User: An aspartate on one of the target's helices sits among an antibody's heavy-chain loops. The target is a Mu-like prophage FluMu N-terminal domain-containing protein from Deinococcus.

Target sequence: MSDVKFIRAGRFVSPTGEDLGPATAKAEASAQEDAPTLRTGDLPGNFVGIAKLREGDVTTYEALRAKDKAALVDLGLTAEQADSALAKANDPVN

Starting antibody Fv: VH: EVQLVESGGGLIQPGGSLRLSCAASGLTISDYRMHWVRQAPGKGLEWVSVLGSSDSANYADSVKGRFTISRNNSKNTLYLQMNSLRAEDTAIYYCARSTQRKFDSWGQGTLVTVSS VL: DIQMTQSPSSVSASVGDRVTITCRASQGISKYLAWYQQKPGKAPQLLIYAADNLESGVPPRFSGSGSGTDFTLTITSLQPEDFASYYCQQGDSSGLFTFGGGTKVEIK

The predicted pose of the binder on its target:
């Protein structure tokens, strides 16, 4: 989850529009808990499907996490490669 | 073998509603971008809508707010809910799958006629 | 939005002729252009993807070329079964696809 929040109609929302709960003092305190750490930055040159990902301007872990499986298959990954890529992008570093 | 079979077309008056279905076999529709593409009589192909595996949807401007794409994964079926239909929505509606930024599977189409 | 301008809108040609159809994209689309054939009363069929790759089973008289904004479909020796409409299509990484206006090829 991004640590950036917005307020709409008295509720916190993520940059992607997820409802994060009421914008109250207690909800704010709960939203300050640490999220799992995920990899950031450039995908390594040996990453699964890297040639097709680069052709589709998916060059970072953040960009990859923004794609769903169908989008990755549409870029040229097999269904198996898409599952592997998303699993790796969402694997916590700890 | 991939097969896509559309149904639900018919004759409807302006302002009416229809729901199109696309039953799929030989693929799991939740793994692919699934699309609706339409073709008015004597005219060219027009992209209508796409649904991704995370239920993210996009629409052509001409149908935004009136059409809703959806799917039922357990029935392996794609839907297009069409509301507030207009004469210009008259077309054959095709279900299609994309891979590698191309449509590699098409249904046979179902005709929607919007006429008084 | 990427617009595809396809020309000509129709062509009349004889069996054995070379036919050339062009598509121009309003902005660069790299090689991500596909060509489709559609016969009356039928769904479109993929001919060429990624500008120049023939789909399996497509006769070798069909060829595609181009990159960036300008693309060409060529039929090197027109056959009676090639009477059809032809469409180009761009596919971007977001899944927003657009078609050219189509070219009707009439055999004379």
């Amino acid at each position: 989850m991004s640590d950036v929040k917005f307020i709409r109609a008295g509720r916190f929302v993520s940059p992607t529009g997820e409802d994060l709960g009421p914008a109250t003092a207690k909800a704010e305190a709960s939203a300050q808990e640490d999220a799992p750490t995920l990899r950031t930055g450039d995908l390594p040159g040996n990453f699964v499907g890297i040639a097709k990902l680069r052709e589709g301007d998916v060059t970072t872990y953040e960009a990859l996490r923004a794609k769903d499986k169908a989008a990755l298959v549409d870029l040229g990954l097999t269904a198996e490669q898409a599952d592997s890529a998303l699993a790796k992008a969402n694997d916590p570093v700890n | 073998e991939v097969q896509l079979v559309e149904s639900g077309g018919g004759l409807i008056q302006p302002g009416g509603s229809l729901r199109l279905s696309c039953a799929a076999s030989g693929l799991t529709i939740s793994d692919y971008r699934m699309h609706w593409v339409r073709q008015a009589p004597g005219k060219g192909l027009e992209w209508v809508s796409v649904l991704g595996s995370s239920d993210s949807a996009n629409y052509a401007d001409s149908v935004k707010g009136r059409f809703t794409i959806s799917r039922n994964n357990s029935k392996n079926t794609l839907y297009l809910q069409m509301n507030s239909l207009r004469a210009e929505d008259t077309a054959i509606y095709y279900c299609a799958r994309s891979t590698q930024r191309k449509f590699d599977s098409w249904g046979q189409g179902t005709l929607v006629t919007v006429s008084s | 939005d990427i617009q595809m301008t396809q020309s000509p809108s129709s062509v009349s040609a004889s069996v054995g002729d070379r036919v050339t159809i062009t598509c121009r994209a309003s902005q660069g689309i790299s090689k991500y252009l596909a060509w489709y054939q559609q016969k009356p009363g039928k769904a479109p069929q993929l001919l060429i993807y990624a500008a120049d790759n023939l789909e399996s089973g497509v006769p070798p008289r069909f060829s595609g070329s181009g990159s960036g904004t300008d693309f060409t479909l060529t039929i090197t020796s027109l056959q009676p079964e090639d009477f059809a409409s032809y469409y180009c299509q761009q596919g971007d990484s977001s899944g927003l696809f657009t078609f050219g206006g189509g070219t009707k090829v009439e055999i004379k």

How should I read this site?

Advisor: That aspartate is target D74, in a site spanning target K52, E55 and much of D68 to A79. Numbering is sequential along each chain. The structures and binding changes are all computed, with none measured in a lab. Each mutant is built on, and compared with, the best design so far, called the baseline.

User: Heavy R33 rests against target A70, A71 and D74, forming a salt bridge with D74. Does R33W sacrifice binding strength?

Advisor: Yes, predicted strength drops. The mutant has no reliable pose, so its contacts are unknown. Tryptophan's broad double ring may fit poorly against this helix.

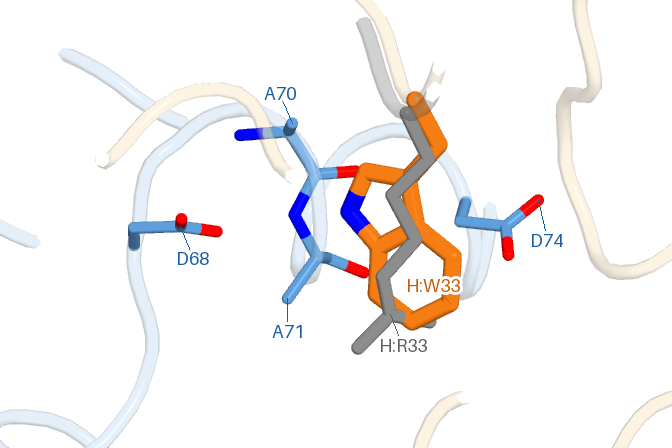
Heavy R33W overlaid on the baseline pose near target A70, A71 and D74, with the old side chain gray, the new orange and the target blue. Only one of the repeated predictions is pictured each time, with dashes for its possible hydrogen bonds; some don't hold up in repeat predictions, and the text doesn't count them.

User: Heavy Y32 leans on target V73, and heavy T99 has a backbone hydrogen bond to target D74. Gain, loss or no change from Y32L with T99I?

Advisor: A predicted loss, with no trustworthy pose. Both edits remove a hydroxyl and change the side chain's shape, but neither can be blamed individually.

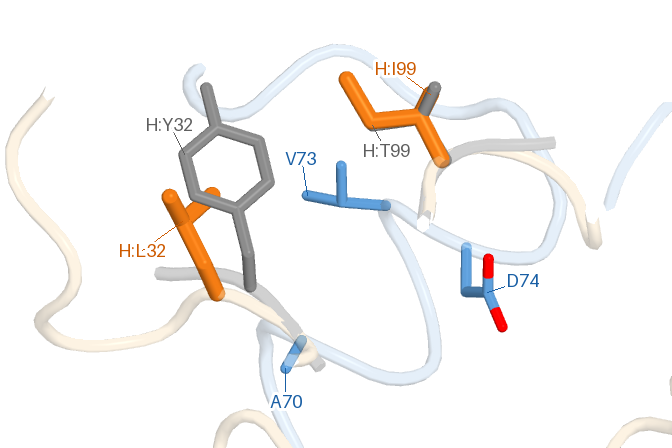
Heavy Y32L and T99I overlaid on the baseline pose near target A70, V73 and D74.

User: Back to heavy R33 and its salt bridge. Will the target be bound less tightly after R33K?

Advisor: Yes, less tightly in the prediction, and the pose is uncertain. Positive charge alone seems insufficient; lysine may lack the flat surface that arginine offers the helix.

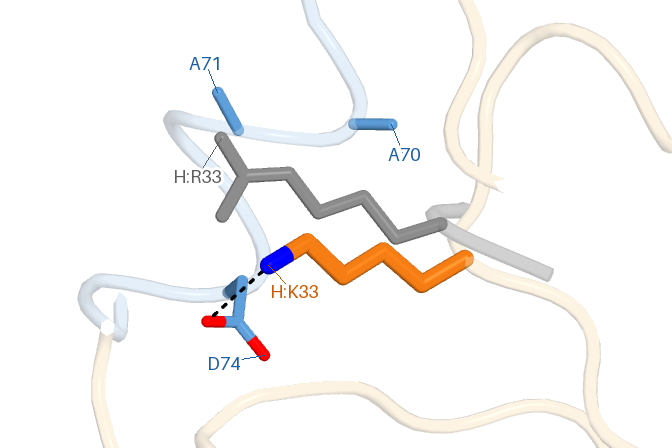
Heavy R33K beside target A70, A71 and D74.

User: Heavy F103, in CDR-H3, makes no lasting contact with the target. Would the F103L mutant outcompete the baseline?

Advisor: Yes, it is predicted to, and it becomes the baseline. Leucine makes no lasting contact either, but heavy T99 and Q100 give up their backbone hydrogen bonds to target D74. T99 now packs against target V73, and Q100 pairs with V73's backbone. The smaller residue may let the loop settle differently.

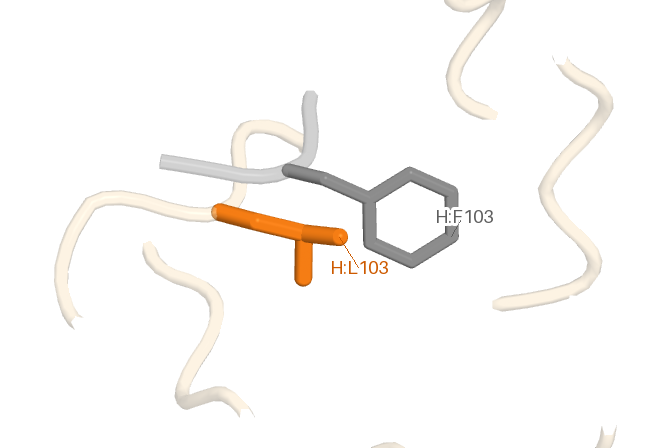
Heavy F103L, with no target residue close enough to draw.

User: Heavy R33 still covers target A70, A71 and D74. Does R33T sacrifice binding strength?

Advisor: Yes, a great deal of predicted strength, and no dependable pose emerges. Threonine is probably too short to cover that patch.

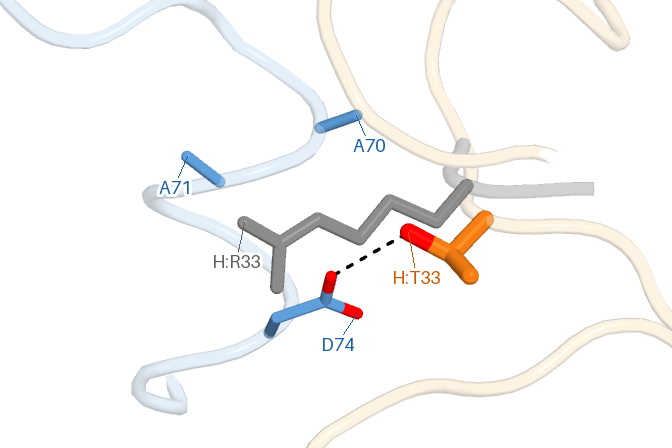
Heavy R33T beside target A70, A71 and D74.

User: Heavy D31 packs against target K69 and forms a salt bridge with it, while heavy Y32 touches target V73. Gain, loss or no change from D31Q with Y32L?

Advisor: A large predicted loss, without a credible pose. Glutamine gives up the charge that complements K69, and leucine gives up the ring. Y32L appears in both unsuccessful pairs, but never alone, so its share is unclear.

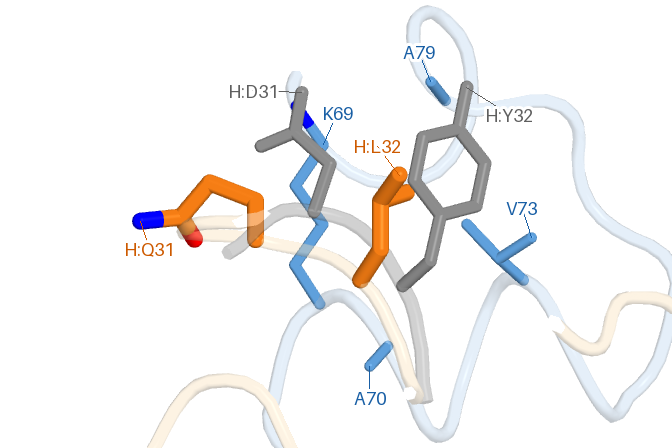
Heavy D31Q and Y32L overlaid on the baseline pose near target K69 and V73.

User: Heavy Q100 pairs with the backbone of target V73 and touches target G76. Will the target be bound less tightly after Q100Y?

Advisor: No, far more tightly by prediction, making this the new baseline. Tyrosine keeps the backbone bond, packs against target K52, E55, L75 and G76, and hydrogen bonds to E55. Light Y32 also comes to rest on E55, and light K31 no longer sits near the like charge of target K52. A ring tipped with a hydroxyl seems well suited to this partly greasy, partly charged surface.

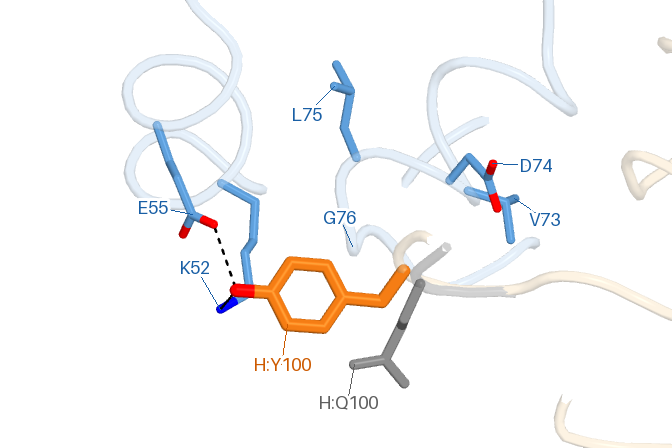
Heavy Q100Y among target K52, E55, V73, L75 and G76.

User: Heavy S98 hydrogen bonds to target D74. Would the S98Y mutant outcompete the baseline?

Advisor: No, it is predicted to lose by a wide margin, and its pose is unresolved. Tyrosine retains a hydroxyl, but probably cannot fit where serine does.

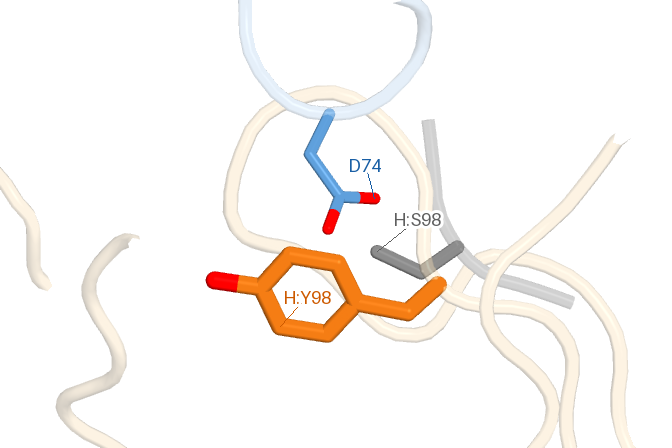
Heavy S98Y beside target D74.

User: Does heavy S98R, replacing that same hydrogen-bonding serine, sacrifice binding strength?

Advisor: Yes, predicted strength falls sharply. Arginine does pack against target D74 and form a salt bridge. However, heavy R33 lifts off target A70 and A71, and heavy S53 trades its backbone bond to target D68 for a side-chain one. Crowding apparently outweighs the favorable charge.

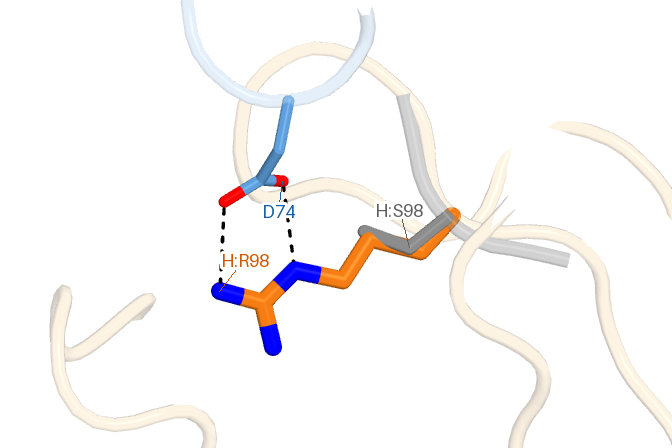
Heavy S98R beside target D74.

User: Heavy S98 bonds to target D74, and light K31 has a salt bridge with target E55. Gain, loss or no change from heavy S98E with light K31R?

Advisor: A large predicted loss, with no convincing pose. Glutamate would add bulk and negative charge beside D74, making it the likelier cause, though the edits are not separated.

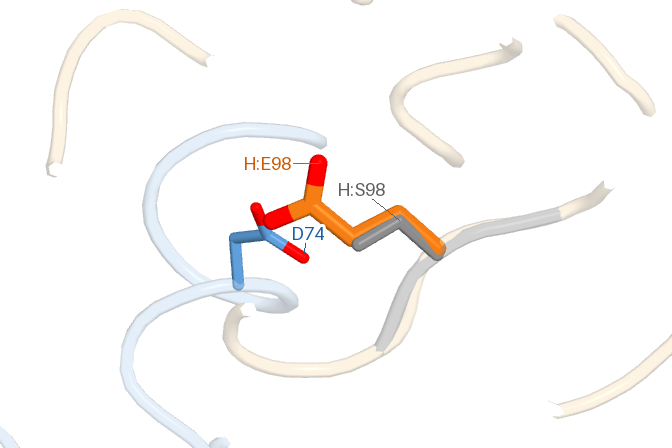
Heavy S98E overlaid on the baseline pose near target D74.

User: Will the target be bound less tightly after R33E, which replaces the heavy-chain arginine lying across target A70, A71 and D74?

Advisor: Yes, much less tightly in the model, and no pose can be trusted. Glutamate probably repels D74 while covering less of the helix.

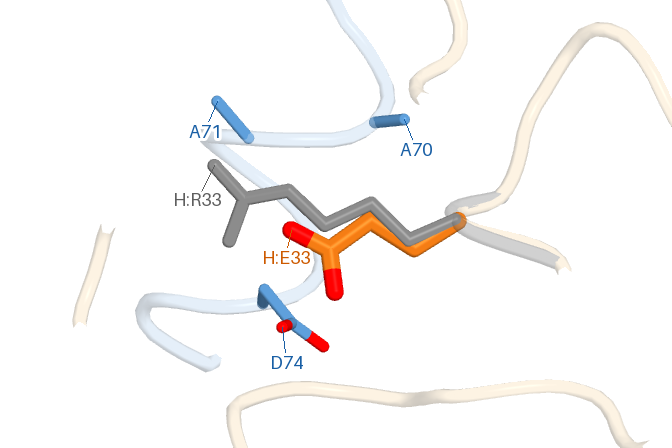
Heavy R33E overlaid on the baseline pose near target A70, A71 and D74.

User: Heavy G52 only grazes target D68 and A70. Heavy S54 packs against D68 and hydrogen bonds to it through backbone and side chain. Would G52S with S54N outcompete the baseline?

Advisor: Yes, the prediction favors it, and both edits carry forward. Heavy S52 hydrogen bonds to D68, while N54 keeps the packing and backbone bond but loses the side-chain bond. Heavy S53 gains bonds to D68 and the target K69 backbone but stops packing on D68, and heavy R101 loses a bond to target D74. The loop may cradle D68 better, though neither edit can take sole credit.

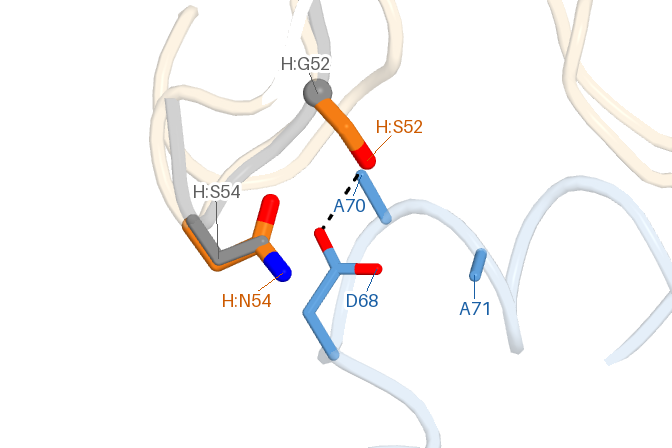
Heavy G52S and S54N beside target D68, A70 and A71.

User: Heavy S52 now bonds to target D68. Does S52K sacrifice binding strength?

Advisor: Yes, the predicted cost is large. Lysine hardly reaches D68, and heavy S53 loses backbone-mediated bonds with target D68, K69 and A70. The long side chain probably pushes the loop out of place despite its complementary charge.

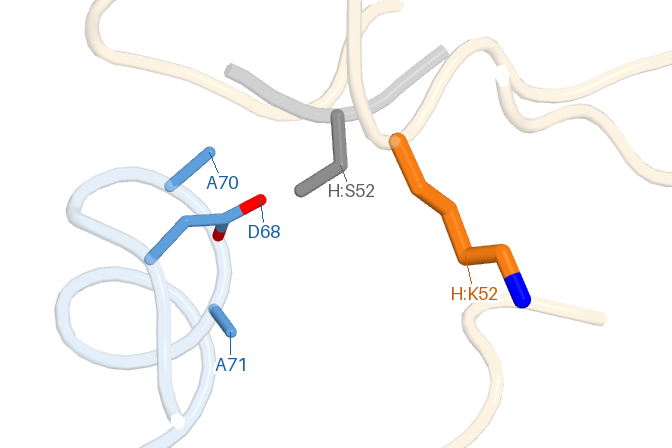
Heavy S52K beside target D68, A70 and A71.

User: Gain, loss or no change from heavy S52M, at the same contact with target D68?

Advisor: A predicted loss. Methionine finds no steady partner, heavy S53 loses its backbone bond to D68, and heavy R33 leaves target A70 and A71. Again, the space appears to suit a small residue.

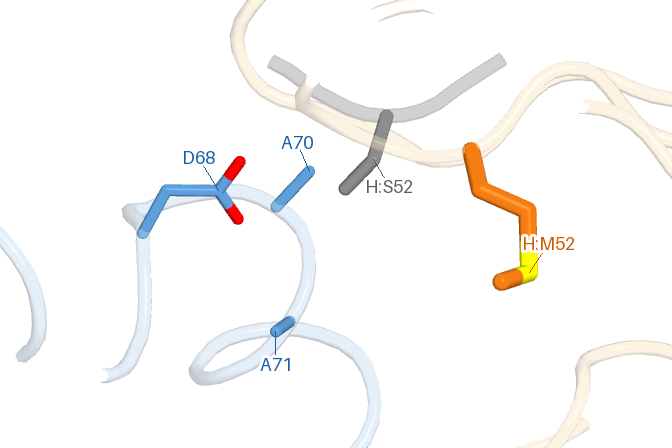
Heavy S52M beside target D68, A70 and A71.

User: Heavy R33 retains its packing and its salt bridge to target D74. Will the target be bound less tightly after R33F?

Advisor: No, about equally tightly by prediction, so the baseline stays. Phenylalanine covers target A70, A71 and D74 without a salt bridge, although heavy S52 and S53 lose bonds to target D68. A flat group of suitable size may matter more than charge here. Tryptophan's poorer result could reflect its bulk, though it comes from an earlier baseline.

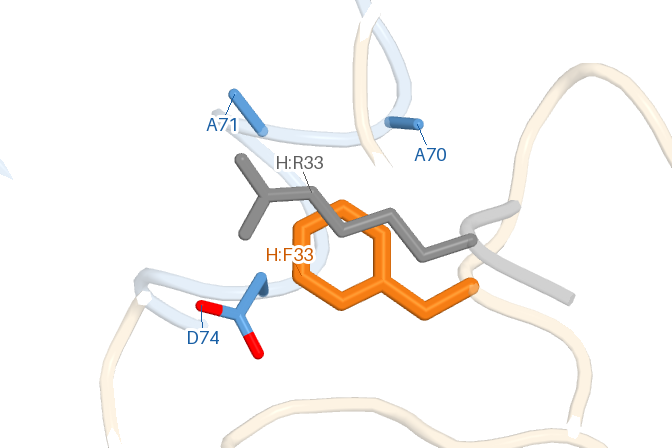
Heavy R33F beside target A70, A71 and D74.

User: Heavy Y32 lies against target V73. Would the Y32H mutant outcompete the baseline?

Advisor: No, it is expected to lose. Histidine only brushes target A70 and V73, although heavy R101 regains a backbone bond to target D74. The smaller, more polar ring probably covers the valine less well.

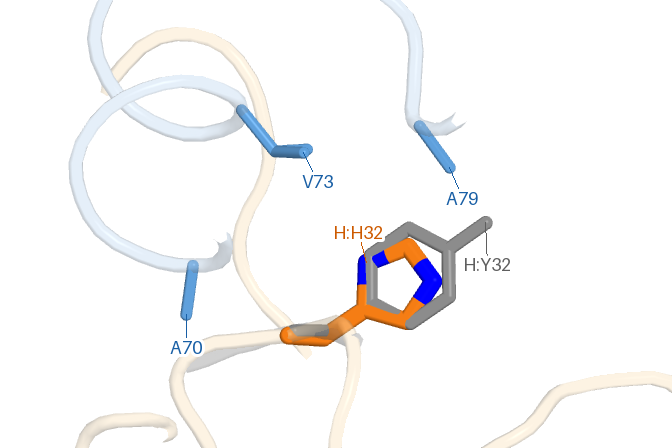
Heavy Y32H beside target A70, V73 and A79.

User: Light Y32 packs against target E55 and hydrogen bonds to it. Does Y32W sacrifice binding strength?

Advisor: No, predicted strength is roughly preserved, and the baseline stays. Tryptophan keeps the packing without the hydrogen bond, suggesting that bond adds little.

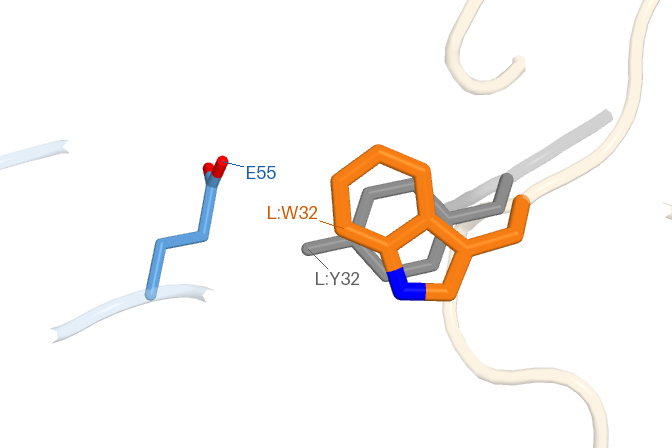
Light Y32W beside target E55.

User: Gain, loss or no change from light Y32F, which removes just the hydroxyl bonded to target E55?

Advisor: Essentially no predicted change, so tyrosine stays. Phenylalanine still rests on E55. The hydroxyl may be dispensable because heavy Y100 and light K31 also engage that glutamate.

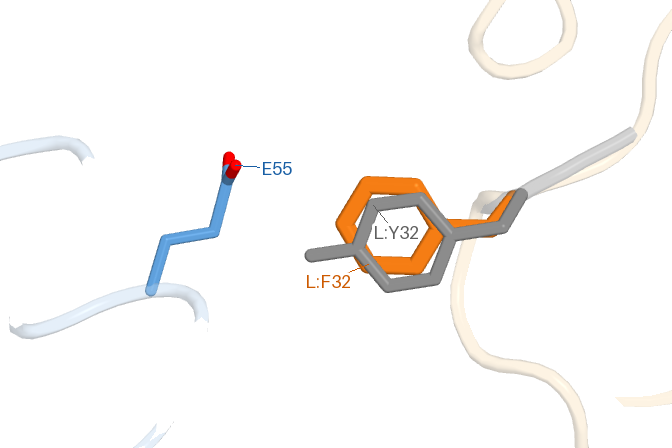
Light Y32F beside target E55.

User: Which design comes out best overall?

Advisor: The one carrying heavy G52S, S54N, Q100Y and F103L. Its interface is confidently modelled, and its predicted binding is far better than the starting antibody's.

Final sequence: VH: EVQLVESGGGLIQPGGSLRLSCAASGLTISDYRMHWVRQAPGKGLEWVSVLSSNDSANYADSVKGRFTISRNNSKNTLYLQMNSLRAEDTAIYYCARSTYRKLDSWGQGTLVTVSS VL: DIQMTQSPSSVSASVGDRVTITCRASQGISKYLAWYQQKPGKAPQLLIYAADNLESGVPPRFSGSGSGTDFTLTITSLQPEDFASYYCQQGDSSGLFTFGGGTKVEIK

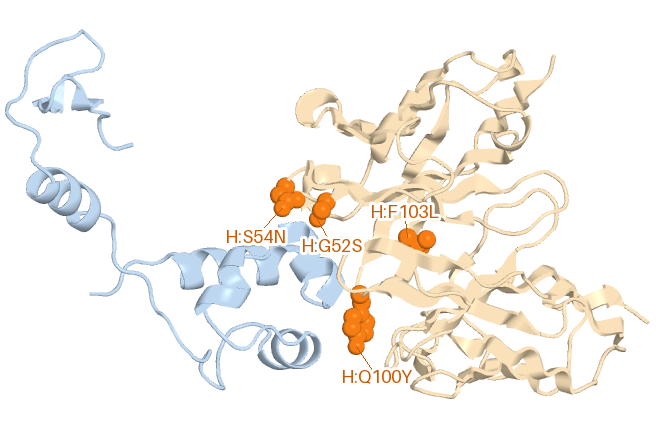
The whole final complex, with the target pale blue, the antibody pale orange and side chains that differ from the start as orange spheres.

User: What does this target want from a binder?

Advisor: The predictions favor a small hydrogen-bonding residue at heavy 98 facing target D74, and arginine or phenylalanine at heavy 33 across target A70, A71 and D74. They favor compact polar residues at heavy 52 to 54 around target D68, and tyrosine at heavy 100 reaching target K52, E55 and L75, supported by leucine at heavy 103.

Heavy Y32 is worth keeping against target V73. Heavy D31 and light K31 complement target K69 and E55 respectively, though neither is changed alone. Light 32 accepts tyrosine, phenylalanine or tryptophan.

The predictions argue against tryptophan, lysine, threonine or glutamate at heavy 33, and against long or bulky side chains at heavy 52 and 98, even when their charge complements the target's.